# Nanobody variants against an Xcc1710-like protein

The target was an Xcc1710-like domain-containing protein from Pseudomonadota. Its binding site spanned strands, helices and loops, mixing hydrophobic side chains with charged ones.

Target sequence: MAGPETSFPHTTRNRRNRPPLKLHASGPISINTFTGYGDDYVAVNGQRIDRSVVVLPDRILADWSARSLEELMLAHLEALIPLEREVILLGTGSRLRFPPAAVMRPAMARLAAAGTGLEVMDVHAACRTYNILVAEERRVAAALLLG

Starting nanobody (VHH) sequence: AVQLQASGGGFVQPGGSLRLSCAASGFTFSIYAMGWFRQAPGKEREFVSAIDWLGDSTYYADSVKGRFTISRDNSKNTVYLQMNSLRAEDTATYYCARGHPAVSIKALSEGEYNVWGQGTQVTVSS

A model of the two together, with the target as the first chain:
């Protein structure tokens, strides 16, 4: 009983990412895009999220078990392999922090073997990059660590 | 490891041509803008050319417009600089650099690039 995911078909609309949110264009075909963010939250289609989350164009995975960069383990990143993305953007908090190499090197190798890139950036950069890739219809997910 | 390996430099007479290549590894090449910079002895490093992540927007320093062409091949993780009608003032070490992910780069400054190759020497002399 998962319903269809909402979506907006966009191409290269990042700089005028002003979706017609004040129009009836918010029907069931809305694509998940980031509409705002702050130090401890992001907003997806106007809905505020203040804990770690994986966002895809067609669904939001609120049950991702990685809560924070400090708790990030290889298994958390391997759990993203079945999403079959071209690239996963790992947002590592409101300030730039880098996961340990002991987690990142094997994660990048395992994801690459499955055809998935893994790119690390702060959460705000991940949101902006995600929106651009979605507008170009690329297979992307944003895995955001907000704890 | 994130790496950019520039190659294709060499000695060439004025009016000649060279093609530089920059092979990328360790990151998702297809979502990054790429640029070329150069540095002659005793001078500051200067912008030469940039190409956005889609490959459909290109930028050139005025001194090279019409003579140099930047391109990319995402299937080979490689950015190229075709340099035609070379002049003595093009003599420099040429560096490729990785820009920000998924942005259209109008940036002419090296501060917009966060990974750099080792460079390849181009020498234009009679």
């Amino acid at each position: 009983m998962a319903g269809p995911e909402t979506s907006f078909p966009h191409t290269t609309r990042n700089r005028r990412n002003r979706p017609p949110l004040k129009l009836h264009a918010s029907g069931p075909i809305s694509i998940n895009t980031f509409t705002g963010y702050g130090d401890d939250y992001v907003a997806v289609n106007g809905q505020r999220i203040d804990r770690s989350v994986v966002v895809l164009p067609d669904r939001i995975l609120a049950d991702w078990s990685a809560r924070s960069l400090e708790e990030l383990m290889l298994a958390h990143l391997e759990a993203l392999i079945p999403l079959e993305r071209e690239v996963i953007l790992l947002g590592t908090g409101s300030r730039l922090r880098f996961p340990p190499a002991a987690v990142m090197r094997p994660a990048m190798a395992r994801l690459a073997a499955a055809g998935t890139g893994l790119e690390v950036m702060d959460v705000h950069a991940a949101c902006r990059t995600y929106n651009i890739l979605v507008a170009e219809e690329r297979r992307v997910a944003a895995a955001l660590l907000l704890g | 490891a994130v790496q950019l390996q520039a190659s294709g430099g060499g000695f060439v007479q004025p009016g000649g041509s060279l093609r530089l290549s920059c092979a990328a590894s360790g990151f998702t090449f297809s979502i990054y803008a790429m640029g070329w910079f150069r540095q002659a002895p005793g001078k500051e490093r200067e912008f030469v050319s940039a190409i956005d992540w889609l490959g459909d927007s290109t930028y050139y320093a005025d001194s090279v417009k019409g003579r140099f062409t930047i391109s990319r091949d995402n299937s080979k993780n490689t950015v190229y600089l075709q340099m035609n009608s070379l002049r003595a003032e093009d003599t420099a070490t040429y560096y490729c650099a990785r820009g920000h992910p998924a942005v259209s780069i109008k940036a002419l400054s090296e501060g917009e690039y966060n990974v750099w190759g080792q460079g390849t020497q181009v020498t234009v002399s009679s």

Residues are numbered sequentially along each chain, without an antibody numbering scheme. The target's strands supplied V87, L89, G117, L118, E119 and M121 to the site, its helices M108, T129, I132, L133 and E136, and its loops E86 and R138. The starting nanobody met this surface with all three binding loops: T28, S30, I31 and Y32 in CDR1, W53 in CDR2, and P101 and A102 in CDR3.

All structures and binding outcomes here were computed, and none was measured. Each design was made from, and compared with, the best so far, called the working design. Replacements were always in the nanobody.

## Design 1: L54Y and P101N

L54 in CDR2 only grazed target E136, while P101 in CDR3 rested on target M121 and T129. With L54Y and P101N, predicted binding was far weaker than for the starting design. No reliable pose emerged. Losing the rigid proline may have loosened CDR3, but the two effects could not be separated.

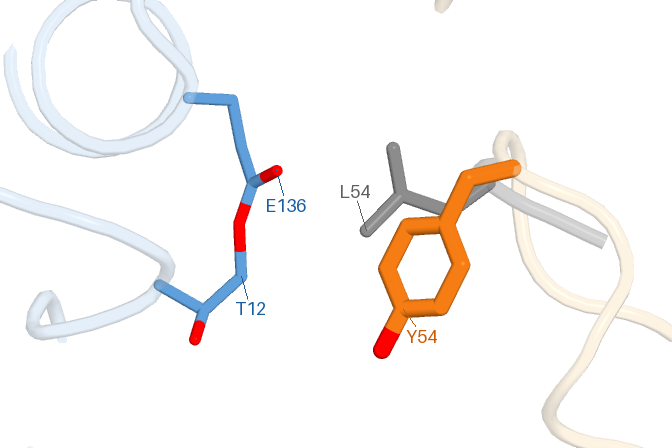
L54Y overlaid on the earlier pose near target T12 and E136, with the old side chain gray, the new one orange and target residues blue. In every panel, a dashed line is a polar contact in that particular model; the text follows the consensus of the predictions, so the two can differ.

## Design 2: Y32K

Y32 lay against target E119 and hydrogen-bonded to it. One would expect the Y32K variant to bind far more weakly than the working design. It could not be placed with confidence. Although lysine complements glutamate in charge, its flexible chain apparently could not stand in for tyrosine's ring and hydroxyl.

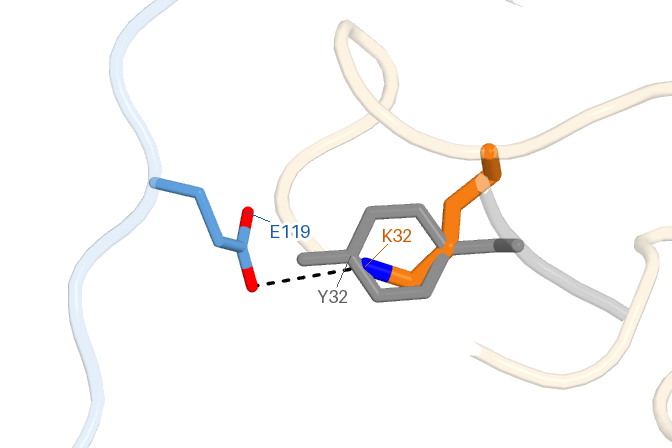
Y32K beside target E119.

## Design 3: L54N

L54N put an amide in place of the leucine that brushed target E136. It was predicted to bind more tightly and became the working design.

N54 hydrogen-bonded to E136. Nanobody W53 also gained a hydrogen bond to E136 while giving up its packing on target L133, and nanobody S30 gained one to target E86. Asparagine probably suited this spot because it can donate a hydrogen bond to a carboxylate, which leucine's side chain cannot.

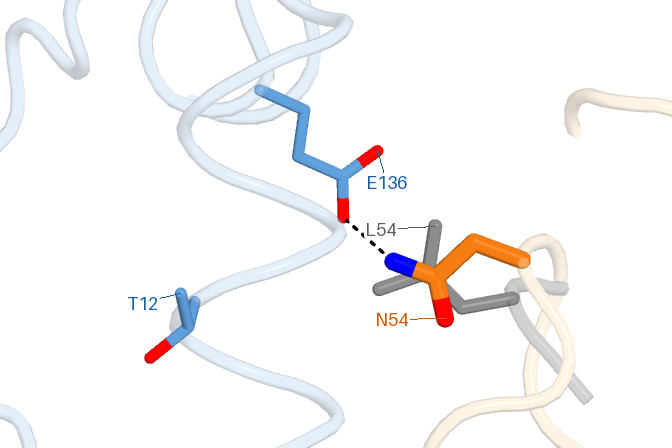
L54N with target T12 and E136.

## Design 4: W53Y and N54Q

W53 leaned on target I132, and both W53 and N54 hydrogen-bonded to target E136. Against the working design, W53Y with N54Q was about equivalent in predicted binding, and the pair was not kept.

Y53 still met I132 but lacked the hydrogen bond, while Q54 both bonded to and packed against E136. Nanobody I31 lost its packing on target E119. The gains and losses may have cancelled.

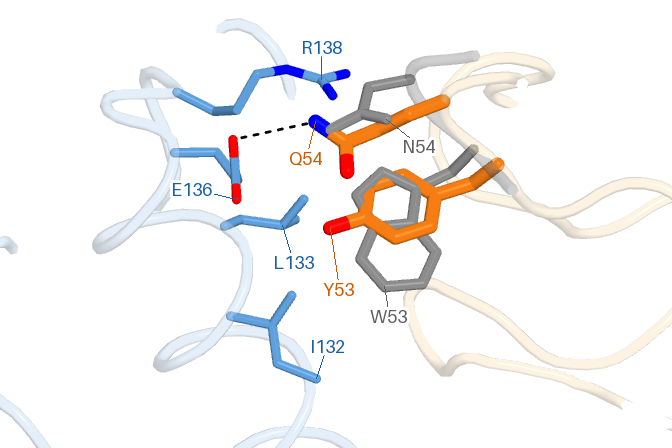
W53Y and N54Q with target I132, L133, E136 and R138.

## Design 5: D52N and V103S

Neither D52 in CDR2 nor V103 in CDR3 touched the target consistently. One would expect the variant with D52N and V103S to bind far more tightly than the working design. Both were carried forward, joining L54N.

The new residues made no lasting contact either, so contacts did not explain the gain. Removing a negative charge from the loop facing target E136 might have helped, as might a more polar CDR3, but neither replacement was tried alone.

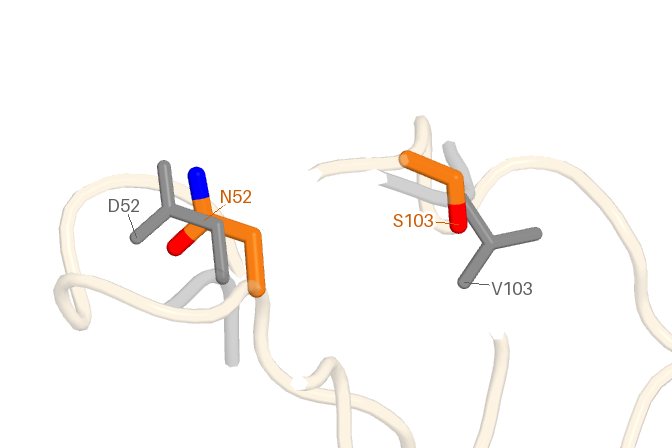
D52N and V103S, with no target residue near enough to draw.

## Design 6: G26L and Y32T

In CDR1, G26 skimmed target M108 and Y32 held target E119. G26L with Y32T was predicted to bind far more loosely than the working design, and gave no dependable pose. Threonine may have been too short to replace tyrosine at E119, though the leucine could also have contributed.

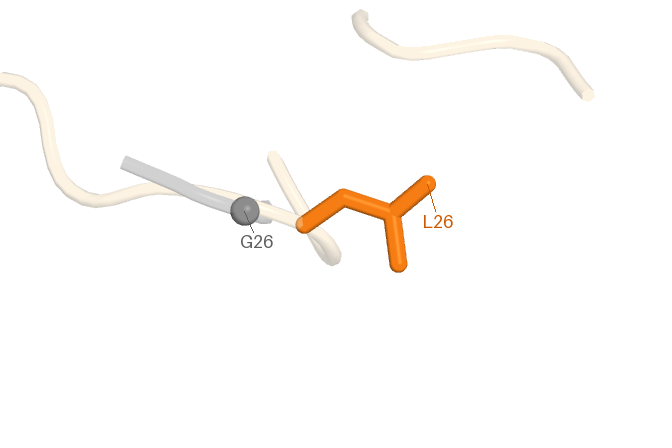
G26L overlaid on the earlier pose, with no target residue near enough to draw.

## Design 7: A102Y

The methyl group of A102 sat against T129 and I132 on a target helix. Relative to the working design, A102Y gave much weaker predicted binding. The modelled complex was uncertain, plausibly because an aromatic ring could not fit a space suited to alanine.

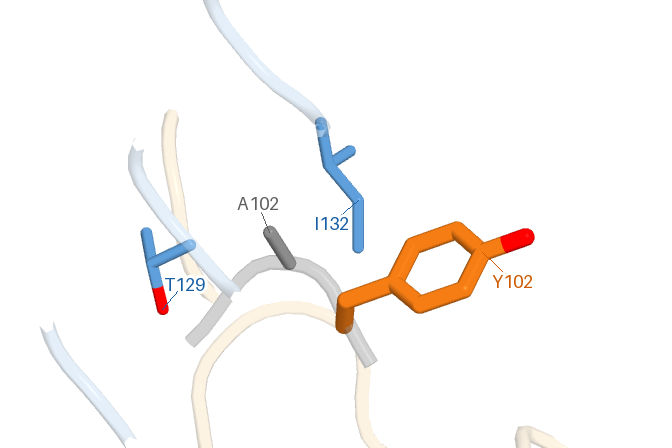
A102Y overlaid on the earlier pose beside target T129 and I132.

## Design 8: G26F and Y32K

G26 lay at the edge of target M108, and Y32 bonded to target E119. With G26F and Y32K, one would expect far weaker binding than from the working design. No convincing pose was found. Y32K had been damaging alone in an earlier background, so this said little about phenylalanine.

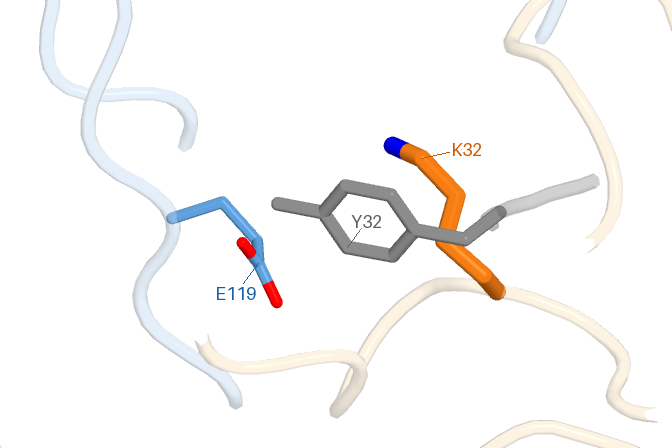
Y32K and target E119.

## Design 9: I31D and P101Q

I31 packed against target V87, E119 and L133, and P101 against target M121. I31D with P101Q came out far looser than the working design in predicted binding.

The nanobody adopted a different pose, in which D31 formed a salt bridge with target R105 and Q101 had no stable partner. Aspartate probably suited the original hydrophobic and acidic surroundings poorly, although the proline was lost at the same time.

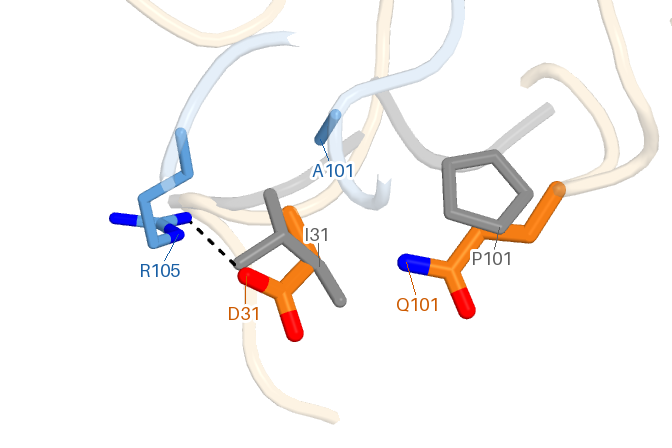
I31D and P101Q with target A101 and R105, the old binder overlaid on the new pose.

## Design 10: P101M and A102H

P101 and A102 together covered target M121, T129 and I132. Computed binding with P101M and A102H was far weaker than for the working design. No trustworthy pose remained. Both side chains grew, which may have crowded CDR3 away from the surface.

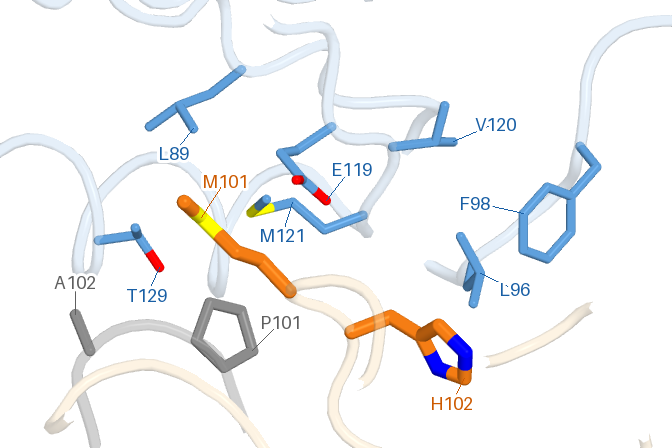
P101M and A102H amid target residues including L89, F98, M121 and T129.

## Design 11: G26I and F27Y

G26 and F27 made only glancing contact with target M108 and E119, respectively. One would expect G26I with F27Y to bind much more weakly than the working design. The pose was unresolved, and those slight contacts did not explain the loss. Glycine may have allowed a backbone shape that branched isoleucine resists.

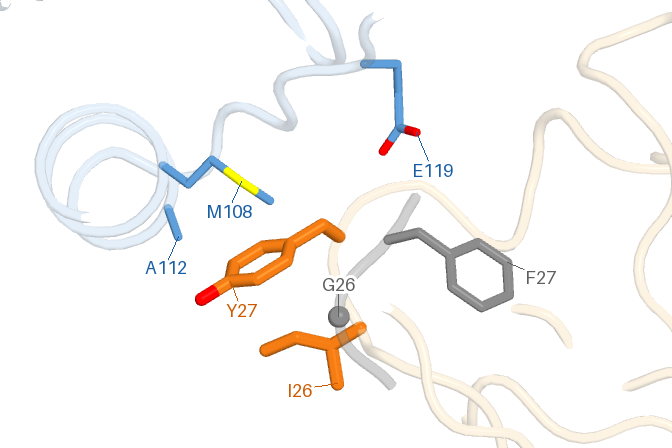
G26I and F27Y overlaid on the earlier pose near target M108, A112 and E119.

## Design 12: A102G

A102G removed the methyl group that met target T129 and I132. The prediction was for far looser binding than with the working design.

G102 merely brushed target I132, L133 and E136. Nanobody W53 shifted its packing from target I132 to R138, and nanobody I31 left target E119, although P101 gained contact with target T129. Taken with A102Y, this suggested a narrow size requirement, with alanine filling the space without crowding it.

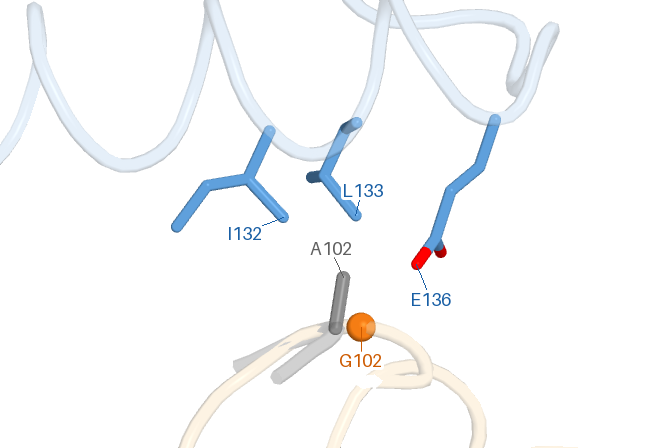
A102G with target I132, L133 and E136, the old binder overlaid on the new pose.

## Design 13: F27D and T28Y

F27 scarcely reached target E119, whereas T28 packed against target V87 and E119 and made two hydrogen bonds to the latter, one involving backbone. Beside the working design, F27D with T28Y was far weaker in predicted binding. No reliable complex emerged. Tyrosine may have disrupted threonine's close fit, and aspartate may have repelled E119.

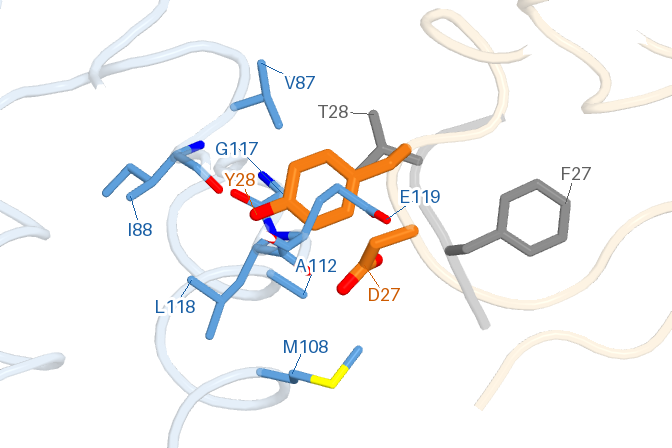
F27D and T28Y overlaid on the earlier pose near target V87, M108, G117 and E119.

## Design 14: G26E and F27R

G26E and F27R put charges where the nanobody had lightly touched target M108 and E119. One would expect this variant to bind far more weakly than the working design. Its placement was uncertain, leaving no evidence of a salt bridge from R27 to E119. The original pair perhaps mattered mainly for loop shape.

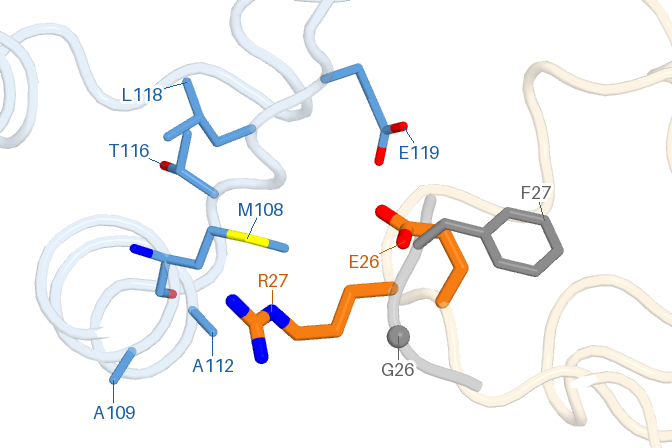
G26E and F27R overlaid on the earlier pose near target M108, A112, L118 and E119.

## Design 15: G26V and F27Q

G26V and F27Q placed uncharged side chains at the same marginal contacts with target M108 and E119. Modelled binding was much looser than for the working design, with no settled pose. This again fitted a structural role for G26, F27 or both.

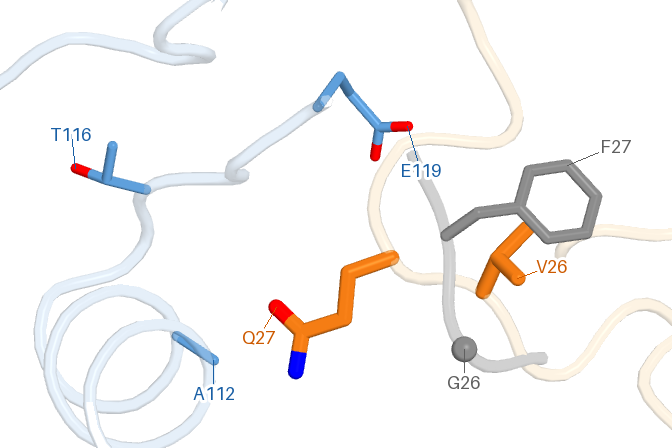
G26V and F27Q overlaid on the earlier pose near target A112, T116 and E119.

## Design 16: S30D and A102S

S30 hydrogen-bonded to target R138, and A102 rested on target T129 and I132. Compared with the working design, S30D with A102S gave far weaker predicted binding. No pose was credible. Aspartate could in principle pair with R138, but target E86 may have repelled it, and serine may have been too polar beside I132.

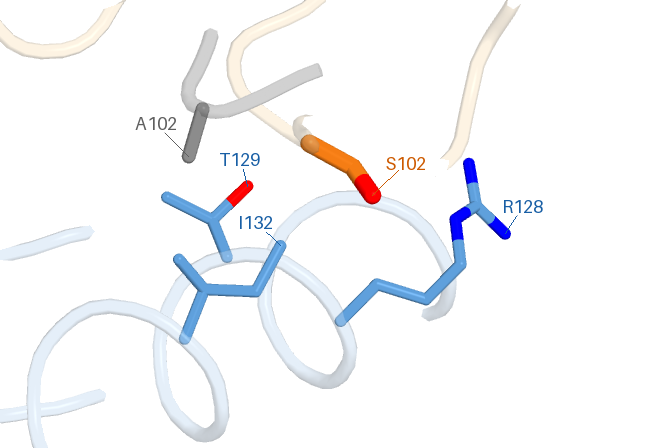
A102S with target R128, T129 and I132.

## Design 17: F27H and S30W

F27 grazed target E119, while S30 bonded to target R138. One would expect the variant with F27H and S30W to bind much more weakly than the working design.

H27 packed against target A112, and W30 against target E86, V87, L133 and R138. However, nanobody T28 lost its V87 contact and backbone hydrogen bond to E119, and nanobody W53 lost its bond to target E136. The added packing seemingly came at the cost of more valuable interactions.

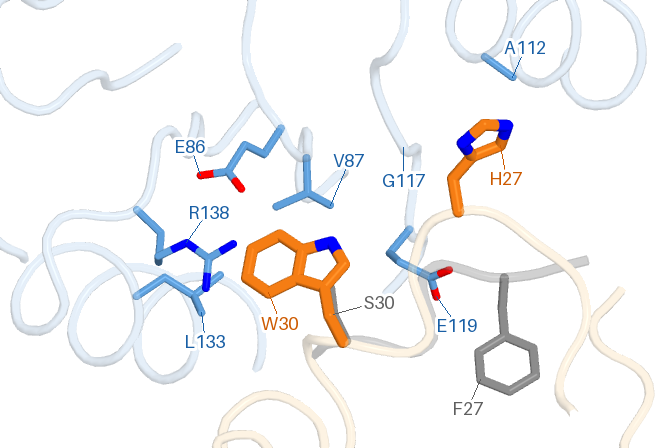
F27H and S30W with target E86, V87, A112, G117, E119, L133 and R138.

## Design 18: N54H and A102S

N54 hydrogen-bonded to target E136, and A102 lay against target T129 and I132. N54H with A102S was predicted to bind far more loosely than the working design.

H54 had no consistent partner, S102 only skimmed I132, and nanobody W53 also lost its hydrogen bond to E136. Both loops seemed to loosen their hold on the helix, and either replacement could have been responsible.

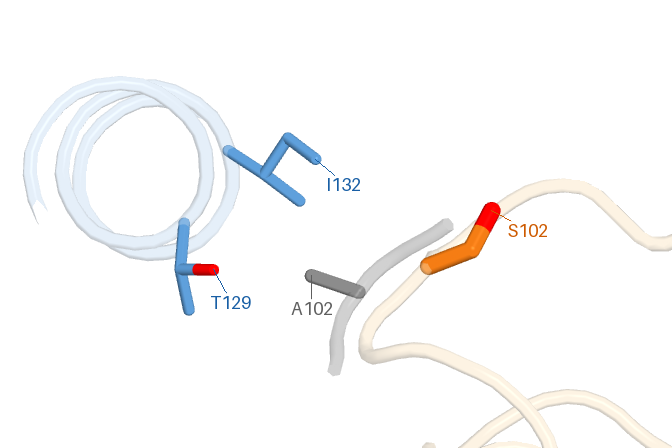
A102S beside target T129 and I132.

## The design with D52N, L54N and V103S

Design 5, carrying D52N, L54N and V103S, ranked highest overall. Its modelled interface was confident, and its predicted binding was far stronger than that of the starting design.

Final sequence: AVQLQASGGGFVQPGGSLRLSCAASGFTFSIYAMGWFRQAPGKEREFVSAINWNGDSTYYADSVKGRFTISRDNSKNTVYLQMNSLRAEDTATYYCARGHPASSIKALSEGEYNVWGQGTQVTVSS

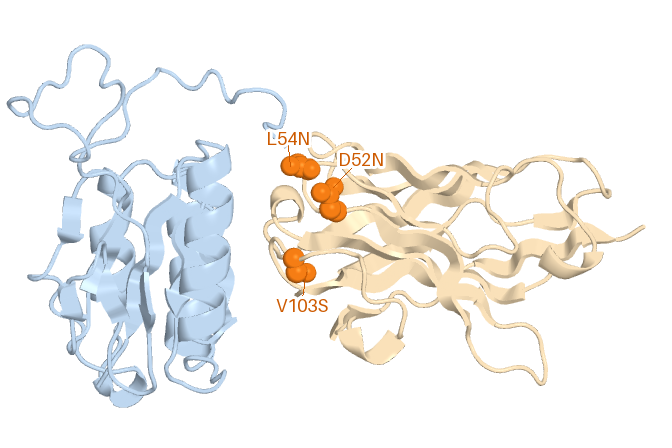
The whole final complex, with the target pale blue, the nanobody pale orange and side chains that differ from the start as orange spheres.

## What this target wants from a binder

In CDR1, the predictions favored threonine at 28 and tyrosine at 32, both packing against and hydrogen-bonding to target E119. Hydrophobic I31 covered target V87 and L133, and small, polar S30 reached target R138. Of these nanobody positions, only 32 was changed alone. Every design that altered G26 or F27 fared far worse, though always with two replacements at once.

In CDR2, they favored an aromatic residue at 53 against target I132 and an amide at 54 bonding to target E136. In CDR3, they favored proline at 101 on target M121 and alanine at 102 against target T129 and I132. Neutral, polar N52 and S103 were favored as a pair, without steady target contact.

The predictions argued against lysine at 32, against either a bulky residue or glycine at 102, and against adding charge or bulk at the expense of the hydrogen bonds to target E119 and E136.